# Side-chain recognition between a minibinder and a Cyclobacteriaceae sorting-domain protein

A surface of strands and loops that mixes hydrophobic, polar and charged side chains poses a problem of compromise: a binder must cover the nonpolar groups without leaving their polar neighbors buried and unpaired. The target here, a secretion system C-terminal sorting domain-containing protein from Cyclobacteriaceae, presented such a surface to a 64-residue minibinder. Every structure and every effect on binding described below was computed, not measured.

Target sequence: MKKFMTMLFVAGIASGAFAYNDEKTVEIRQTEPAKVMVAVAEAPNTALTVKITDSDNRLVLRDRITKSEAFAKRYDLNALPAGEYSIEVADENGTLRTATFNTAIKNKPAVFSRVTAMGDNQYRLLVSNLAAKDVTVQIYDGEKLIHTETVDNPQGLHKIYTIAKPGFPNSISFRVSTASGFETFVAAR

Starting binder: DIEEFVEKALEIVRSLMNPLEEKLMEFIENPNNDPEEQSMYQSLFEFLEAIEDFLEEILEQLNQ

The binder consisted of two helices joined by a loop. Helix 1 lay against the target's V10, I13, R124, L126 and G156 to H158, and the loop reached target Q155. Helix 2 crossed target S128, L130 and F112 and turned acidic side chains toward target R29, R114 and R189. Each trial mutated the best design so far, called the current lead, and was compared with it.

## Trial 1: Q38N+E49K

Q38N+E49K, both in helix 2, was predicted to weaken binding. Binder Q38 had hydrogen-bonded to target S128 and rested on L130, while binder E49 had lain against target F112 and formed salt bridges with R114 and R189. The variant could not be placed reliably, so its contacts were unknown. A shorter amide might fall short of the serine, and lysine would probably be repelled by the arginines, but the effects were not separated.

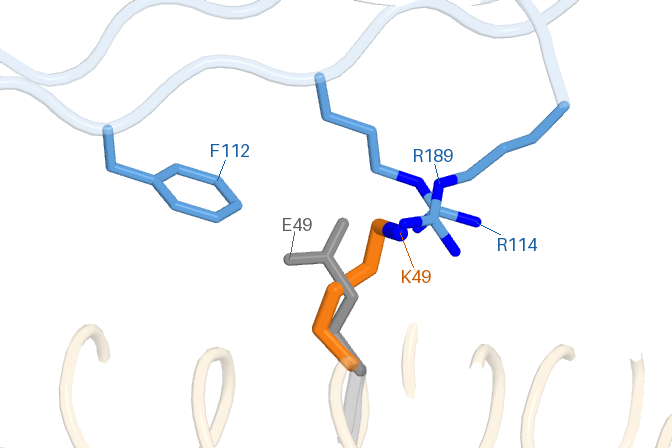
E49K is overlaid on the earlier pose, with the old side chain gray, the new one orange, and target F112, R114 and R189 blue. Throughout, dashed lines are the polar contacts of just the one model drawn; the description keeps to bonds found in a majority of the models.

## Trial 2: F27W+F54L

F27W+F54L left predicted affinity about the same and was not kept. In helix 1, binder F27 had only grazed target Q155, whereas tryptophan rested on Q155 and L130. In helix 2, binder F54 had lain against target T25 and A41, whereas leucine merely brushed K24 and A41. The pose shifted, bringing binder L24 onto target F112. Gains on one helix may have offset losses on the other.

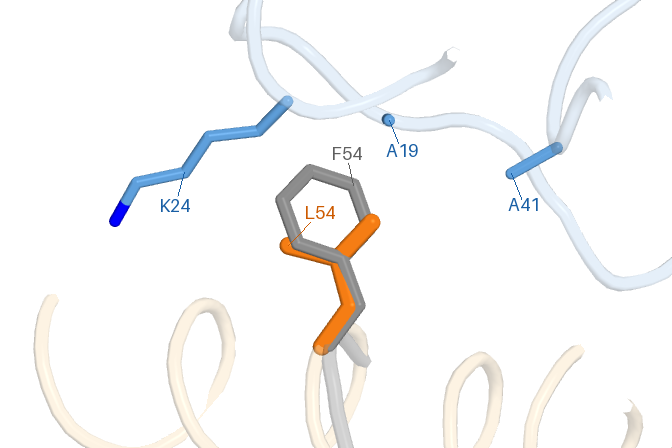
F54L is shown in the new pose with target A19, K24 and A41.

## Trial 3: I58L

I58L ranked level with the current lead, which stayed in place. Near the end of helix 2, isoleucine had skimmed target A17, and leucine found no lasting partner. Binder F47 gained contact with target R29 as the pose moved. Exchanging similar side chains at the rim apparently mattered little.

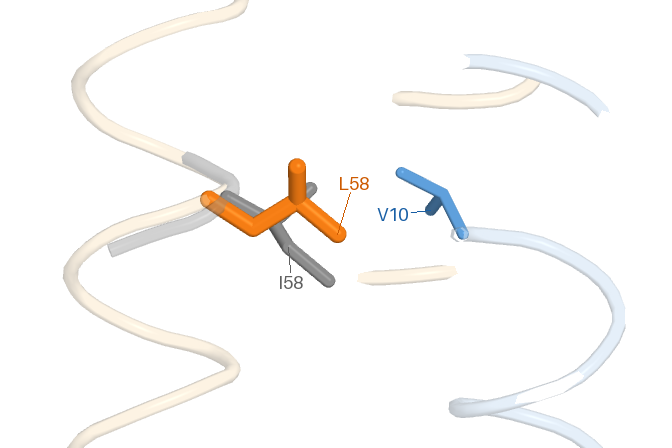
I58L is shown in the new pose with target V10.

## Trial 4: Q42E

With Q42E, predicted affinity decreased. This helix 2 glutamine had sat against target F112 and L130 while hydrogen-bonding to S128, and no dependable pose emerged for its replacement. Glutamate has nearly the same shape, but it is charged and lacks the amide's hydrogen-bond donor. The loss therefore suggested that this partly hydrophobic spot suited a neutral polar group better than a carboxylate.

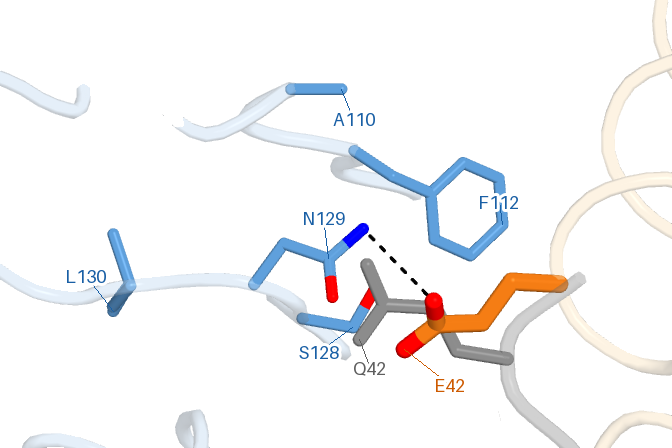
Q42E is shown with target F112, S128 and L130.

## Trial 5: I28N+F45Y

I28N+F45Y was a poorer predicted binder. At the end of helix 1, binder I28 had nestled against target G156 and L157, with a backbone hydrogen bond to N153. In helix 2, binder F45 had met target F112 and R114. The variant's placement was too uncertain to give contacts. Both mutations added polarity where nonpolar side chains had met the target, and either could have been costly.

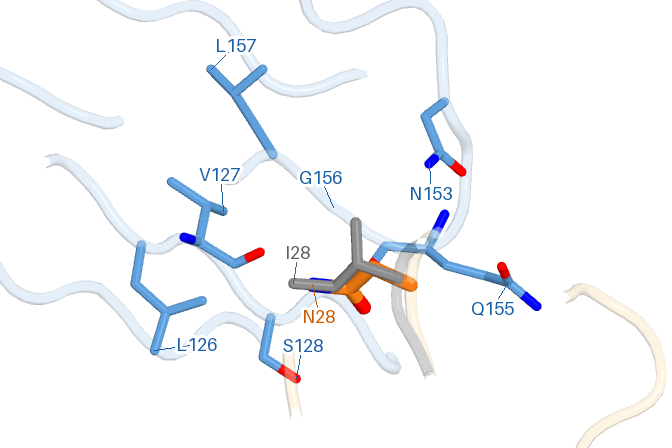
I28N is overlaid on the earlier pose beside target N153, G156 and L157.

## Trial 6: L16Q+I28H

L16Q+I28H, both in helix 1, ranked lower. Binder L16 had made only glancing contact with target M7, while binder I28 had fitted against target G156 and L157. No trustworthy pose was obtained. A polar ring may have suited position 28 poorly, as asparagine may have, although losing the leucine could also have disturbed the binder's own packing.

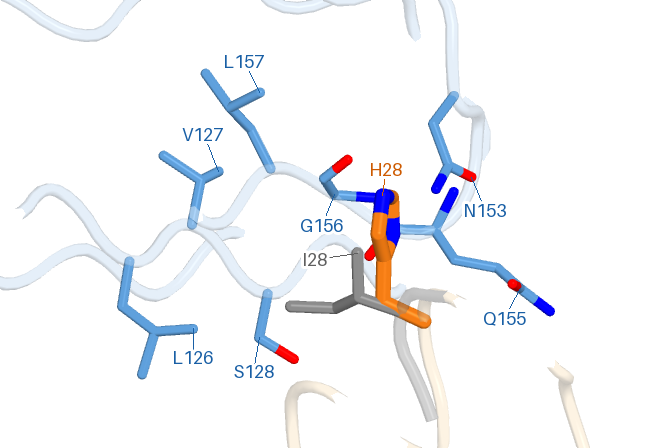
I28H is overlaid on the earlier pose beside target N153, G156 and L157.

## Trial 7: S43Q

S43Q made no appreciable difference to predicted binding and was set aside. In helix 2, serine had hydrogen-bonded to target K108, whereas glutamine only brushed E32. Binder E49 also lost its contact with target F112. Neither lost interaction seemed essential in this setting.

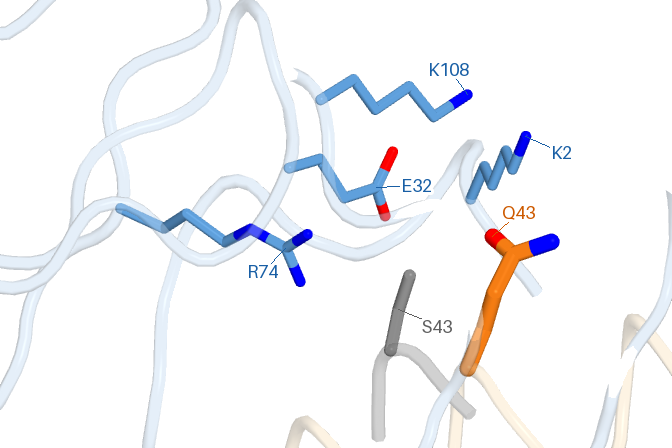
S43Q is shown with target E32, R74 and K108.

## Trial 8: F5I+I58K

F5I+I58K was predicted to bind about as well as the current lead and did not replace it. In helix 1, binder F5 had leaned on target I13, but isoleucine held no stable contact. Binder position 58 traded a faint contact with target A17 for faint ones with Y20 and N21. In the shifted pose, binder F47 reached target A39, perhaps compensating for the lost ring.

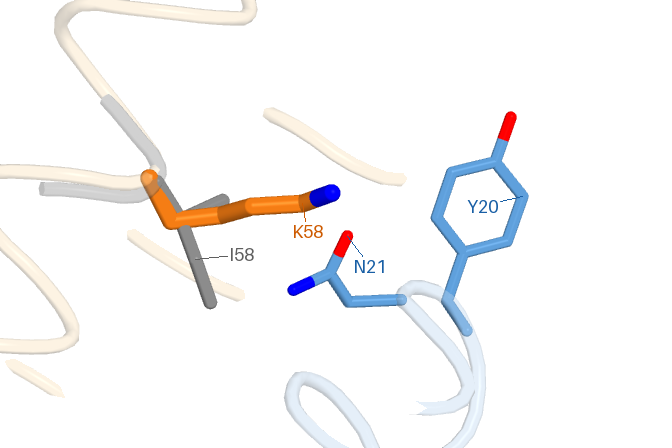
I58K is shown in the new pose with target Y20 and N21.

## Trial 9: V13S+E49H

V13S+E49H was predicted to bind worse. Binder V13, in helix 1, had made a hydrophobic contact with target V10, and binder E49 had paired with target R114 and R189 beside F112. The variant had no reliable pose. Both trials that removed the charge at position 49 had now ranked lower, which pointed to a preference for an acid, though each included another mutation.

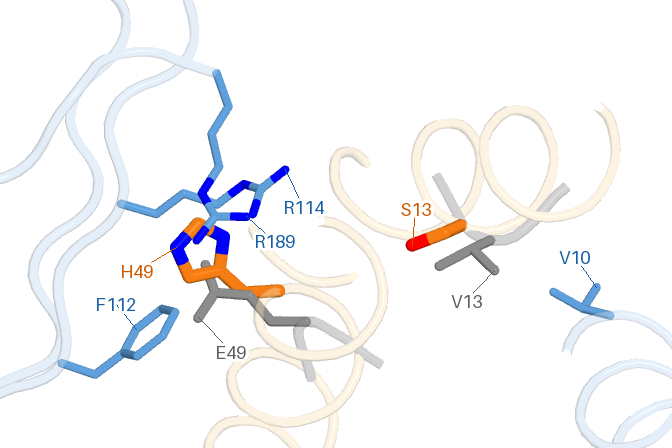
V13S+E49H is overlaid on the earlier pose with target V10, F112, R114 and R189.

## Trial 10: L48F+E56A

Predicted affinity was essentially unchanged by L48F+E56A, and the pair was dropped. In helix 2, binder L48 had grazed target M7, and binder E56 had formed a salt bridge with target R189. Neither replacement kept a steady contact in the altered pose. That bridge may have been dispensable because other binder acids also faced the same arginine.

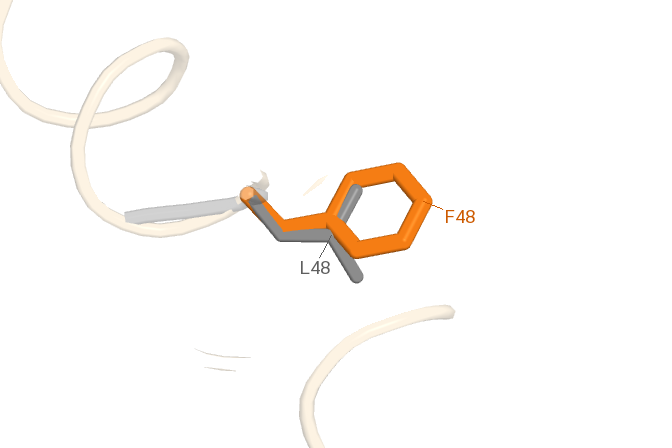
L48F is shown in the new pose, with no target residue near enough to draw.

## Trial 11: S39T+E46I

S39T+E46I, both in helix 2, ranked about the same, so the starting design remained the current lead. Threonine loosened the contact that serine had made with target L130. Isoleucine kept glutamate's contact with target F112 and added T31. Elsewhere, binder S43 gained a hydrogen bond to target E32 and binder A50 met target M37, but binder Q42 left L130. These changes appeared to balance.

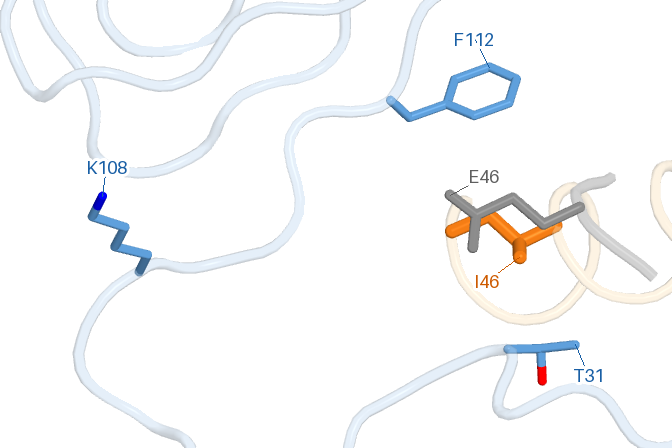
E46I is shown with target T31, K108 and F112.

## Trial 12: N33A+I58K

N33A+I58K was predicted to strengthen binding and became the current lead. In the binder's loop, N33 had hydrogen-bonded to target Q155, which alanine scarcely reached. Binder position 58 went from skimming target A17 to skimming Y20. These direct contacts did not explain the gain.

The pose shifted, however. Binder F27 made a backbone hydrogen bond to target Q155, binder S39 hydrogen-bonded to target E32, and binder I12 settled on target I13. The benefit plausibly came from this reseating. I58K had brought no gain alongside F5I, but neither mutation here was tested alone.

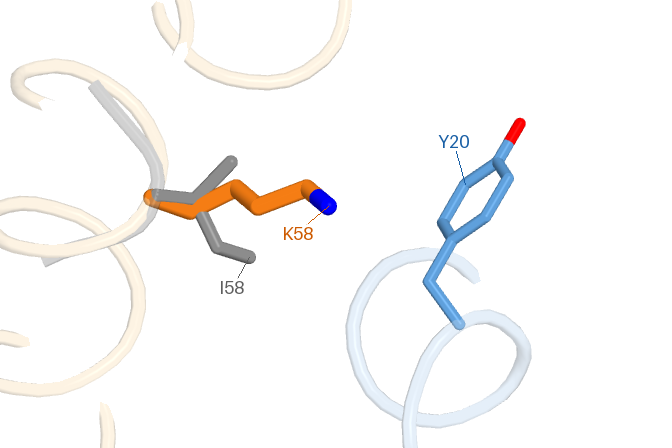
I58K is shown in the new pose with target Y20.

## Trial 13: F45M

Predicted affinity increased with F45M, which was carried forward. Phenylalanine had contacted target F112 and R114, and methionine kept only F112. On helix 1, however, binder M17 now reached target R114, and binder L24 met target F112 and S128. Because this mutation came alone, the gain could be assigned to it. A slimmer, flexible side chain may have preserved hydrophobic contact while letting the neighboring helix approach.

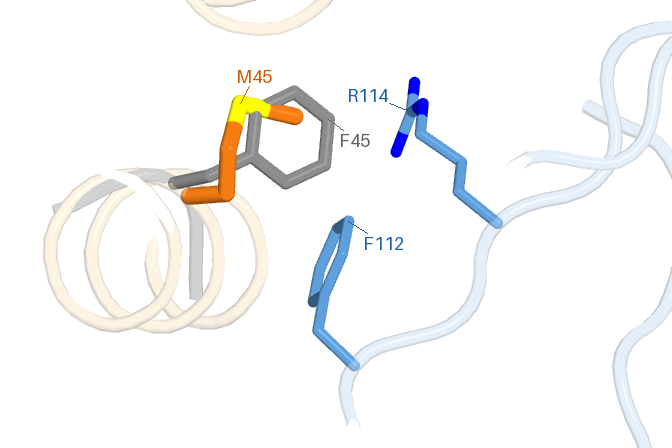
F45M is shown in the new pose with target F112 and R114.

## Trial 14: I2M

I2M was an equivalent predicted binder and was not retained. At the start of helix 1, neither isoleucine nor methionine engaged the target consistently, as expected for a position outside the interface.

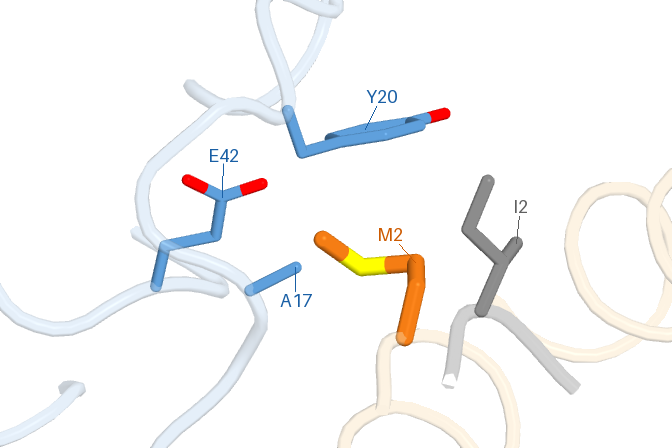
I2M is shown with target A17, Y20 and E42.

## Trial 15: I28V+E46R

I28V+E46R ranked higher, and both mutations entered the current lead. Valine preserved isoleucine's contacts with target G156 and L157 and the backbone hydrogen bond to N153, and it added S128 and Q155. Unlike the asparagine and histidine tried there, it remained nonpolar and beta-branched.

Binder E46 had simply rested on target F112. Arginine retained that contact, extended along target P109 and E32, formed a salt bridge with E32 and hydrogen-bonded to the backbone of V111. Its long stem and charged tip seemed well matched to this mixed surface. As the pose adjusted, binder Q42 hydrogen-bonded to the backbone of target S128, and binder S43 to target E32 and R74. Binder L24 lost target S128, and binder F47 lost target A39. Either mutation, or both, could have supplied the gain.

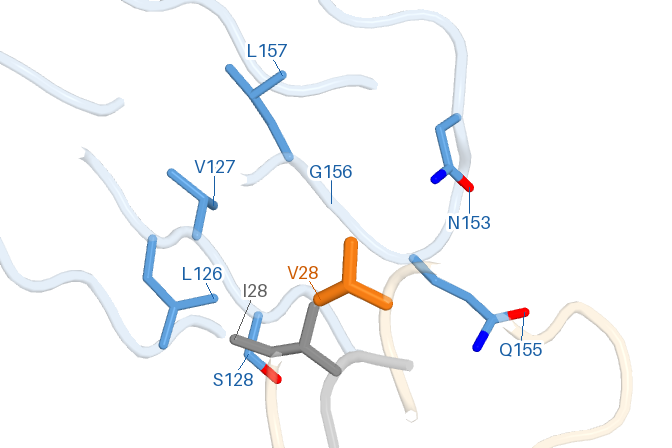
I28V is shown with target S128, N153, Q155, G156 and L157.

## Trial 16: A9L+F54N

A9L+F54N was predicted to weaken binding and was discarded. Binder position 9, in helix 1, had no persistent target contact before or after. Binder F54 had by now come to lie on target E27, A39 and A41, and asparagine held none of them. The pose moved, and binder S43 lost its hydrogen bonds to target E32 and R74. Since leucine had earlier been tolerated at position 54, hydrophobicity may have mattered more than the ring itself, although A9L could also have altered the binder's packing.

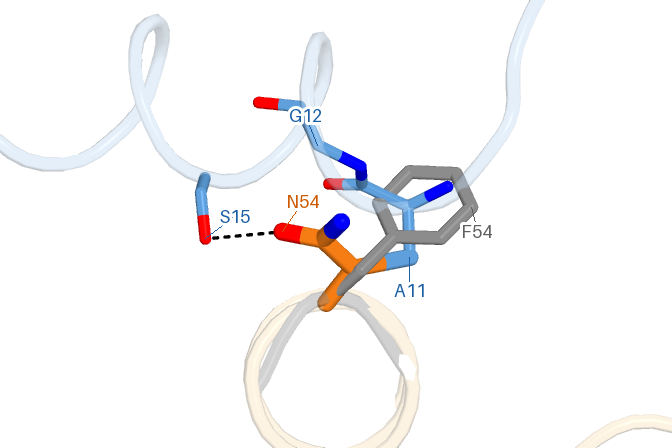
F54N is shown in the new pose with target A11, G12 and S15.

## Trial 17: L24V+R46W

L24V+R46W was a far poorer predicted binder, and the current lead stood. In helix 1, valine kept leucine's contact with target L126 but lost F112. Tryptophan retained only target P109, giving up F112, the E32 salt bridge and the hydrogen bond to the V111 backbone.

In the shifted pose, binder M25 gained target L126, but binder V28 lost target Q155. The hydrogen bonds from binder Q42 to the target S128 backbone and from binder S43 to target E32 also disappeared. Withdrawing from F112 while removing arginine's polar anchors probably explained the large loss, though each mutation's share was unknown.

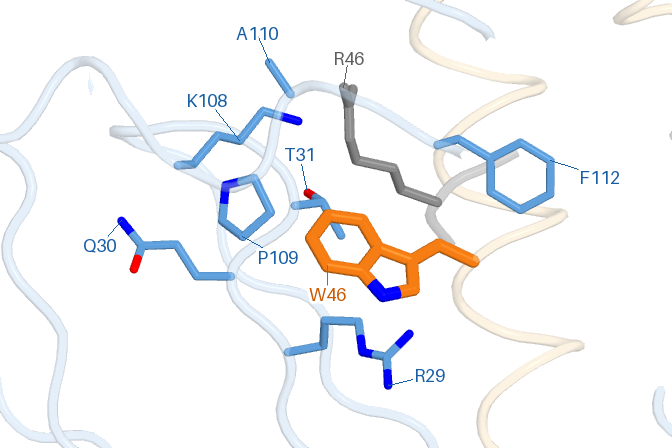
R46W is shown with target T31, K108, P109 and F112.

## The resulting design: I28V+N33A+F45M+E46R+I58K

The best design overall emerged from trial 15 and ranked far higher than the start, with a confidently predicted interface.

Final binder: DIEEFVEKALEIVRSLMNPLEEKLMEFVENPNADPEEQSMYQSLMRFLEAIEDFLEEKLEQLNQ

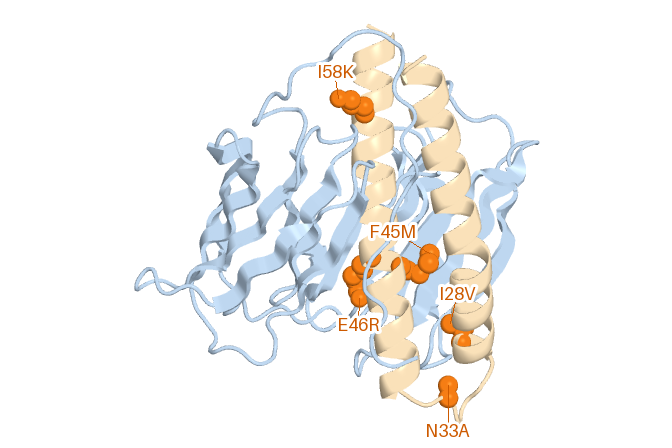
The final complex is shown with the target pale blue, the binder pale orange and the mutated side chains as orange spheres.

## What the target asked of a binder

The predictions favored nonpolar contact around target F112 and L126, supplied by binder L24 and M45, with methionine preferred to phenylalanine at position 45. They also favored a branched aliphatic residue at binder position 28, against target G156 and L157, and a hydrophobic one at position 54, near target A41. Binder F47 extended this nonpolar face over target M37 and A72.

Among the binder's polar positions, the favored pattern was neutral glutamine at 42 for target S128, arginine at 46 for target E32 and the V111 backbone, and an acid at 49 for target R114. Binder E52 and D53 also paired with target arginines but were never varied. Binder positions 2, 48, 56 and 58 appeared more permissive.

The predictions argued most directly against a carboxylate at binder position 42. On the less certain evidence of paired mutations, they also disfavored lysine or histidine at 49, polar residues at 28 or 54, and a shortened side chain at 24 combined with tryptophan at 46.